The target is L-rhamnose mutarotase from Streptomycetaceae: MRVALHTKVRADRVAEYEAAHREVPEELTAAIRAAGVTEWTIWRSGTDLFHLLDVADYPAMIAELEKLPVNTAWQARMAGLLDVAHDYSADGADASLPVVWEL

The starting antibody Fv, with its heavy and light chains each numbered sequentially: VH: EVQLVESGAEVKKPGSSVKVSCKASGGRFNKGAISWVRQAPGQGLEWMGRINLVSGVTRYAQKFQGRVTITADESTSTAYMELSSLRSEDTAVYYCARSLGPFLINLLPYWGQGTTVTVSS VL: QSALTQPASVSGSLGQSVTISCTGTSSNIGKYGAASWYQQHPGKAPNLMIYDTNPASGVSNRFSGSKSGNTASLTISGLQAEDEADYYCSSPASANSLVFGGGTKLTVL

Backbone model:
Amino acid sequence: MRVALHTKVRADRVAEYEAAHREVPEELTAAIRAAGVTEWTIWRSGTDLFHLLDVADYPAMIAELEKLPVNTAWQARMAGLLDVAHDYSADGADASLPVVWEL
Amino acid sequence: EVQLVESGAEVKKPGSSVKVSCKASGGRFNKGAISWVRQAPGQGLEWMGRINLVSGVTRYAQKFQGRVTITADESTSTAYMELSSLRSEDTAVYYCARSLGPFLINLLPYWGQGTTVTVSS
Amino acid sequence: QSALTQPASVSGSLGQSVTISCTGTSSNIGKYGAASWYQQHPGKAPNLMIYDTNPASGVSNRFSGSKSGNTASLTISGLQAEDEADYYCSSPASANSLVFGGGTKLTVL
Repeated sequence: MRVALHTKVRADRVAEYEAAHREVPEELTAAIRAAGVTEWTIWRSGTDLFHLLDVADYPAMIAELEKLPVNTAWQARMAGLLDVAHDYSADGADASLPVVWEL
Repeated sequence: EVQLVESGAEVKKPGSSVKVSCKASGGRFNKGAISWVRQAPGQGLEWMGRINLVSGVTRYAQKFQGRVTITADESTSTAYMELSSLRSEDTAVYYCARSLGPFLINLLPYWGQGTTVTVSS
Repeated sequence: QSALTQPASVSGSLGQSVTISCTGTSSNIGKYGAASWYQQHPGKAPNLMIYDTNPASGVSNRFSGSKSGNTASLTISGLQAEDEADYYCSSPASANSLVFGGGTKLTVL
């Protein structure tokens, strides 16, 4: 299944965010693949981050990664870089985006 | 905007159970997590547990393991916390609180108004 | 017992700054997720003030966080009367649990 996410990076942390993603720990990427993710791409426009994941079961992926110390450490690092004040509006936060159209 | 509205105050007898509801509105329900946090009179905040609204996974504080059950119902946008075998020390205000998303489940920007549960002999 | 230690009370005068500390008792604070700070006025729900080191949405920049080793700190500058409240730090104790500190009562003199 495909999952689209919208997150925001802090305006003063864009370079740091991009640098961190050039050196994602191999243990984390191995864990992501083990959780059933075959593709994960992040695009940036200004402070907006758009994710597209291809994953067998997104709820199961969340449950599996939630347990792992390497993921917890990575999420703690990301919390310092992301604009977590981005609210729960229909188009905000790190929830999956609704599909409007598919070919 | 995200809002959390809890059920009304309850008076319970020792040995009984209480089930507090937390109705969420504003935005999508299956997003983030809902935690339950209690506060006894004159005391600090005590995290009881959470449900991840994306995965359905629950986690409970060790102190409450075996007495607390946290559930959610997407069709009504409502989470529930049930505490069994009540004692007088369970007299507290019970808050629901909501995280921003599945990746930041321990950050609680949104809180219900609190539900007073009084356990009296 | 709480894994996060806070002073029971602090005080400061109008216009001054105060700092409230939050120290882990047996593990590094922030190891399982960022520390955060909540303000609670009497009879009200807690209000998120700081995540990691930054003010939450709509929170004055008079509030700031810092961290060093196993200690997180909340600093409130330019103290105002409405800052008188209880303050709680919070941090994950493991991948699967969250804890709050014991709380700090701030008195504005």

Nothing here has been measured, and every structure and effect on binding is a computed prediction.

Step 1 is heavy G101L in CDR-H3, where the glycine only grazes target D94. The predicted binding verdict is steady, so the starting design remains the running best. The leucine rests against target D87 and heavy F103 picks up target L65, which suggests there is room for a side chain here but little reward.

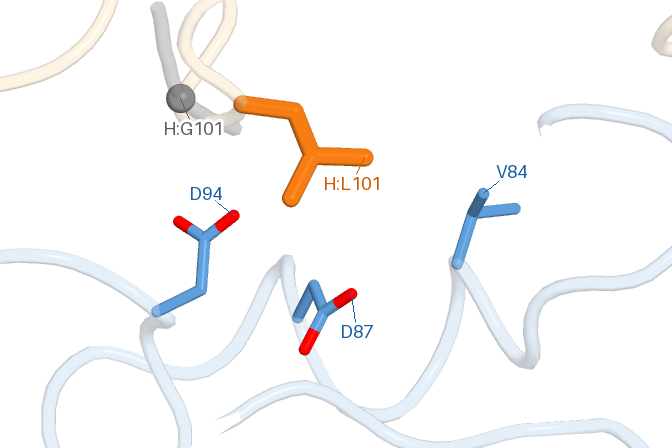
Heavy G101L with target V84, D87 and D94, showing the old side chain in gray, the new one in orange and target residues in blue. Each close-up shows one of several predicted models, with close polar atoms joined by dashes; some don't hold up in repeat predictions, and the text doesn't count them.

Step 2, heavy F103N, replaces a CDR-H3 ring that lies against target I62 and Q75. Against the running best, it is predicted to make a poorer binder. The Fv can no longer be placed reliably, probably because a small polar amide cannot cover the nonpolar surface that the ring does.

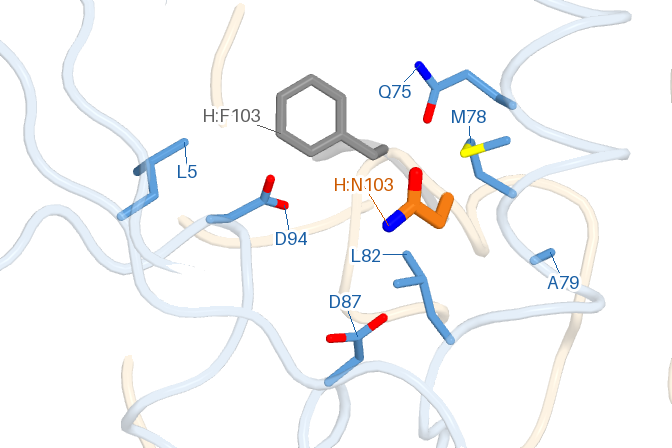
Heavy F103N with target L5, Q75, M78, A79, L82, D87 and D94.

Step 3 is heavy S99G, at a CDR-H3 serine with no lasting target contact. Carrying it, the Fv is expected to attach about as firmly, and the mutation is not kept. The glycine just brushes target Y88, so the serine hydroxyl seems dispensable.

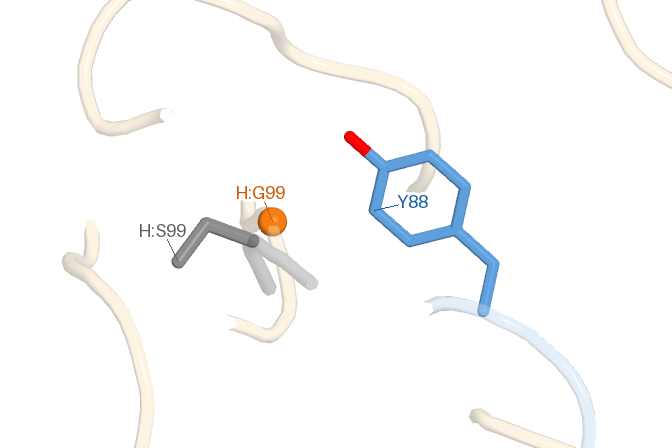
Heavy S99G with target Y88.

Step 4, heavy R98Y/S99V, changes two CDR-H3 residues that make no consistent contact with the target. Swapping them in is predicted to give a comparable binder, and the running best stands. Neither new side chain engages the target. Elsewhere, heavy R28 gains a salt bridge to target D94 while heavy Y110 leaves target Y88, changes that may offset each other.

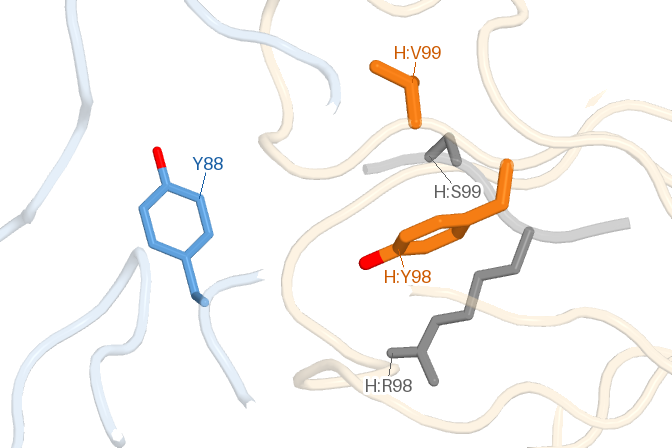
Heavy R98Y/S99V with target Y88.

Step 5 is heavy S55I in CDR-H2, where the serine nestles against I62 and A63 on a target helix. The computed verdict is that binding worsens. No dependable binding mode emerges. Isoleucine might suit these nonpolar neighbours chemically, but its branched side chain is probably too bulky so close to the helix.

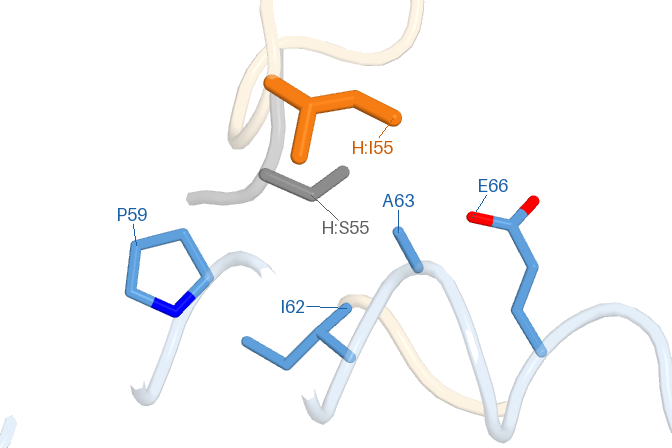
Heavy S55I with target P59, I62, A63 and E66.

Step 6, light Y32R, replaces a CDR-L1 tyrosine that leans on target T72. Relative to the running best, the prediction is a poorer binder. Its placement on the target is uncertain, and a flexible, charged arginine may be a poor substitute for a flat ring on this helical surface.

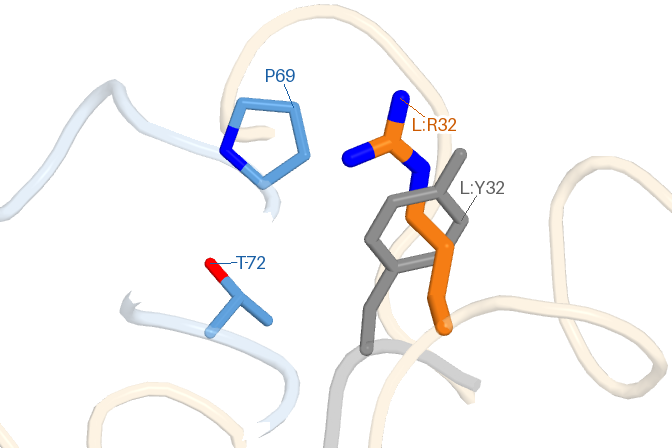
Light Y32R with target P69 and T72.

Step 7 is heavy P102R/light S57W. The CDR-H3 proline touches target I62 and D94, and the CDR-L2 serine touches target A85. With both mutations, the Fv is expected to attach less firmly. The modelled complex is too uncertain to show new contacts. Losing the proline's rigidity or adding bulk at either site could be responsible, but the effects cannot be separated.

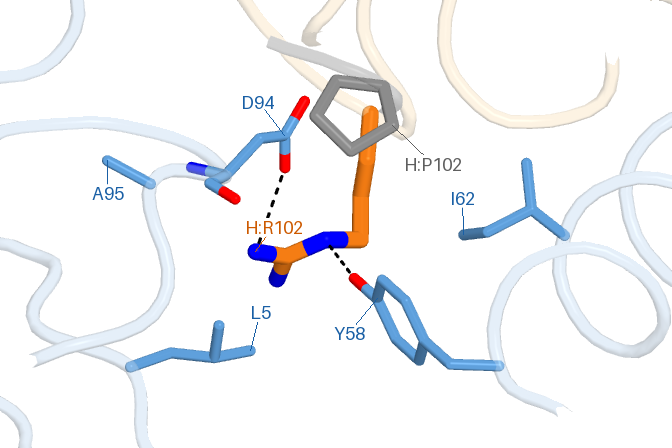
Heavy P102R with target L5, Y58, I62, D94 and A95.

Step 8, heavy I105F, changes a CDR-H3 isoleucine that sits against target E66. The swap is predicted to leave a roughly equal binder and is not carried forward. The phenylalanine finds no stable contact and light N54 loses target R10, but heavy F103 gains target L65 and E66, which may compensate.

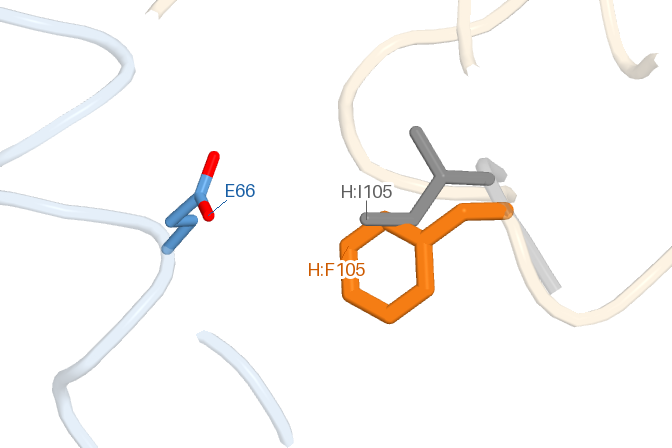
Heavy I105F with target E66.

Step 9 is heavy F103H, again at the ring that meets target I62 and Q75. The predicted verdict is weaker binding, and the Fv has no well-defined position. Histidine is aromatic but smaller and more polar, so this result and the asparagine together suggest that the site needs a large hydrophobic group.

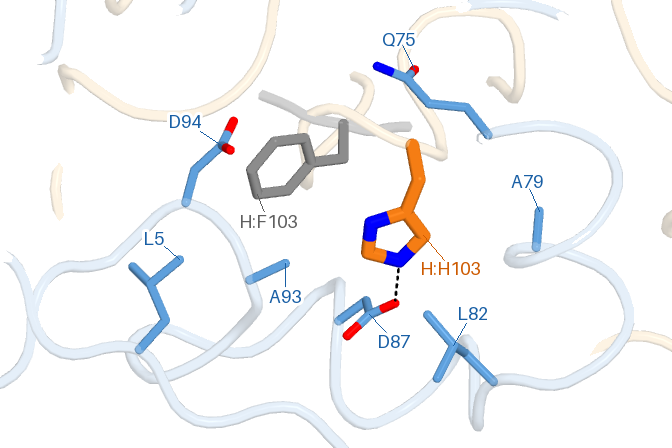
Heavy F103H with target L5, Q75, A79, L82, D87, A93 and D94.

Step 10, light A34F, replaces a CDR-L1 alanine that scarcely reaches target A76. Against the running best, it is predicted to make a far better binder, and it becomes the new running best. The ring covers target A76 and A79. Light K31 also meets target P69, light P92 meets target T72, and light N54 hydrogen-bonds to the backbone of target G80. The two target alanines, about a helical turn apart, likely offer an open nonpolar patch that a ring can span and a methyl group cannot.

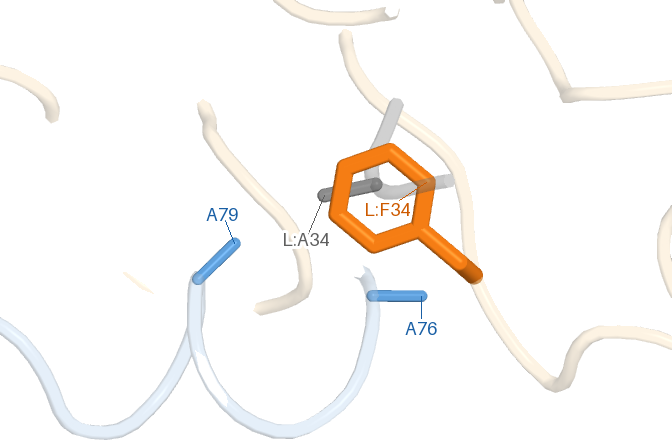
Light A34F with target A76 and A79.

Step 11 is heavy Y110M in CDR-H3, where the tyrosine lies against target Y88. Carrying it, the Fv is expected to hold on about as firmly, so the tyrosine stays. Methionine keeps that contact, suggesting that a ring is not essential. Heavy R28 and K31 reach target A95 and light Y51 hydrogen-bonds to the backbone of target L82, without evident benefit.

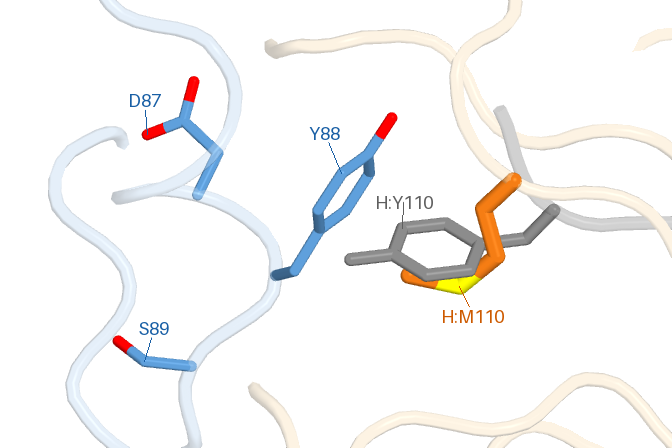
Heavy Y110M with target D87, Y88 and S89.

Step 12, heavy S55Y, replaces the serine beside target I62 and A63, which in the running best also hydrogen-bonds to target E66. Swapping in tyrosine is predicted to leave a much weaker binder. No trustworthy arrangement of the complex results. As with isoleucine, crowding against the helix is the likely cause, perhaps compounded by losing the serine's hydrogen bond.

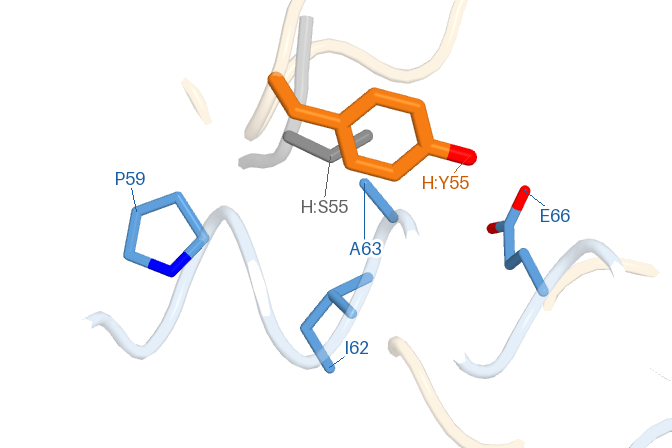
Heavy S55Y with target P59, I62, A63 and E66.

Step 13 is light K31R, at a CDR-L1 lysine that touches target P69. The computed verdict is improved binding, and the mutation joins light A34F in the running best. Arginine rests on the same proline, and heavy K31 regains target A95. The flat guanidinium group may cover the proline better, though the contacts do not clearly explain the gain.

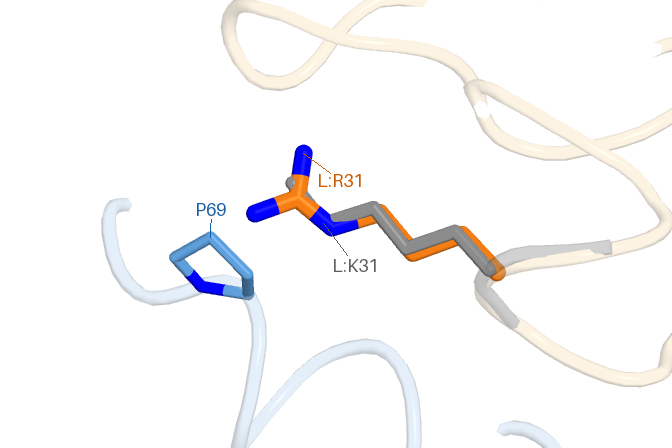
Light K31R with target P69.

Step 14, heavy I105W, returns to the isoleucine next to target E66. Compared with the running best, it is predicted to give a poorer binder. Tryptophan makes no persistent contact, heavy F103 trades target Y58 and M61 for L65, and light S57 leaves target A85. Phenylalanine at heavy 105 also loses target E66 without a penalty, so the cost here may come from the larger ring disturbing nearby packing.

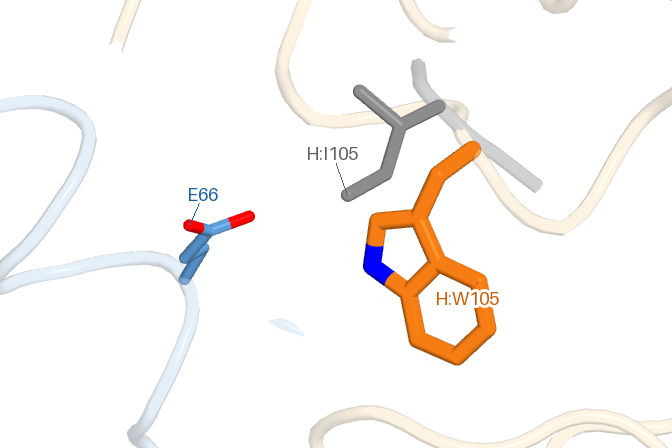
Heavy I105W with target E66.

Step 15 is heavy I105P/light R31Q, at residues that touch target E66 and P69 respectively. Carrying the pair, the Fv is expected to attach less firmly. Both new residues keep those partners, but the Fv shifts. The backbones of heavy L100 and G101 hydrogen-bond to target Y88, and heavy F103 meets target L65. Meanwhile, heavy S55 loses its hydrogen bond to target E66, and heavy V57 leaves target A63 and E66. The loosening of CDR-H2 may outweigh the gains, though neither mutation can be blamed alone.

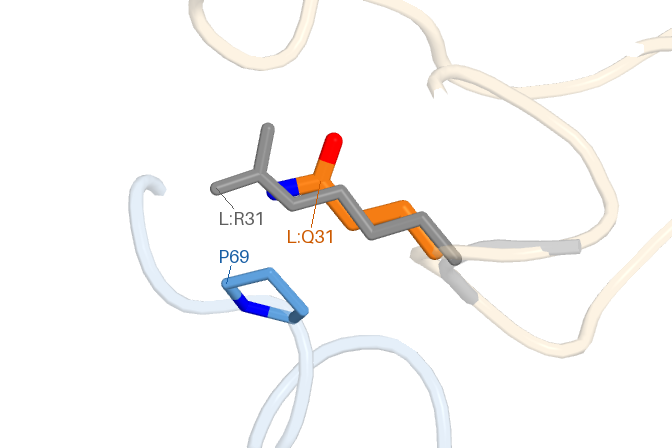
Light R31Q with target P69, with the old binder laid onto the new pose.

Step 16 is heavy R28K/N106F. The CDR-H1 arginine contacts target D91, and the CDR-H3 asparagine only skims target T72. Swapping in both is predicted to leave a stronger binder, which becomes the running best. Lysine stays on target D91, while phenylalanine settles against target Q75 and A76. Added packing on the helix is a plausible reason, but neither mutation is tested alone.

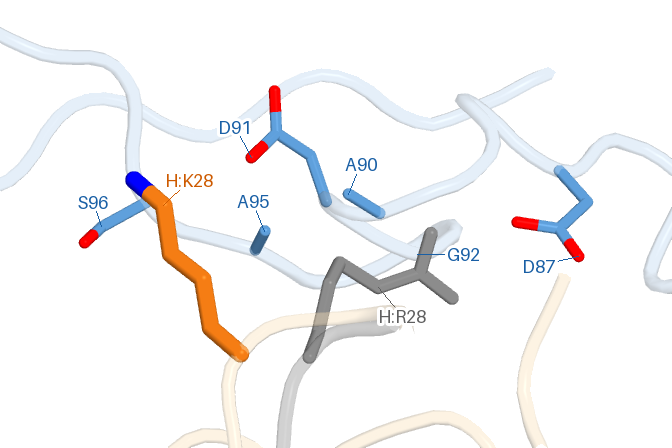
Heavy R28K with target D87, A90, D91, G92, A95 and S96.

The best design overall carries heavy R28K/N106F and light K31R/A34F. It is predicted to bind far better than the start, and its interface is modelled with confidence.

Its sequence: VH: EVQLVESGAEVKKPGSSVKVSCKASGGKFNKGAISWVRQAPGQGLEWMGRINLVSGVTRYAQKFQGRVTITADESTSTAYMELSSLRSEDTAVYYCARSLGPFLIFLLPYWGQGTTVTVSS VL: QSALTQPASVSGSLGQSVTISCTGTSSNIGRYGFASWYQQHPGKAPNLMIYDTNPASGVSNRFSGSKSGNTASLTISGLQAEDEADYYCSSPASANSLVFGGGTKLTVL

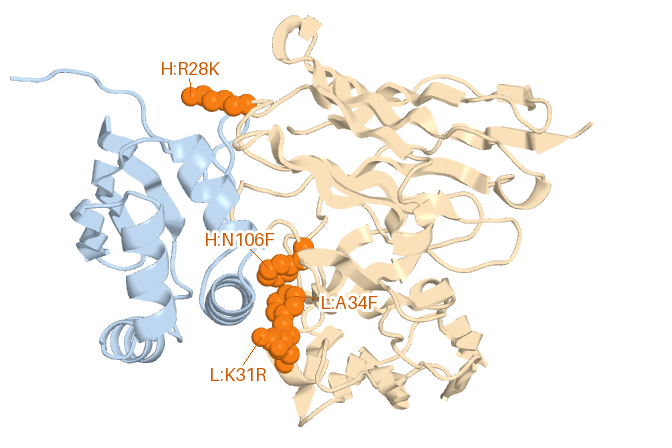
The whole final complex, with the target in pale blue, the binder in pale orange and side chains that differ from the start as orange spheres.

Against this target, the predictions favor hydrophobic rings on the helical surface. Heavy F103 lies against target W40, M61, I62 and Q75, light F34 covers target A76 and A79, and light Y32 rests on target T72 and A73. Heavy F106 extends this packing, although its support comes only jointly with heavy K28. Beside target P69, arginine is preferred to lysine at light 31.

Around target I62, A63 and E66, the predictions favor compact side chains: a small hydrogen-bonding serine at heavy 55, flanked by heavy N52 and V57, with isoleucine sufficient at heavy 105. Heavy 98, 99, 101 and 110 tolerate the mutations tried but gain nothing clear from them.

The predictions argue against smaller polar residues at heavy 103, bulk at heavy 55, tryptophan at heavy 105 and arginine at light 32, as well as the pairs heavy P102R/light S57W and heavy I105P/light R31Q.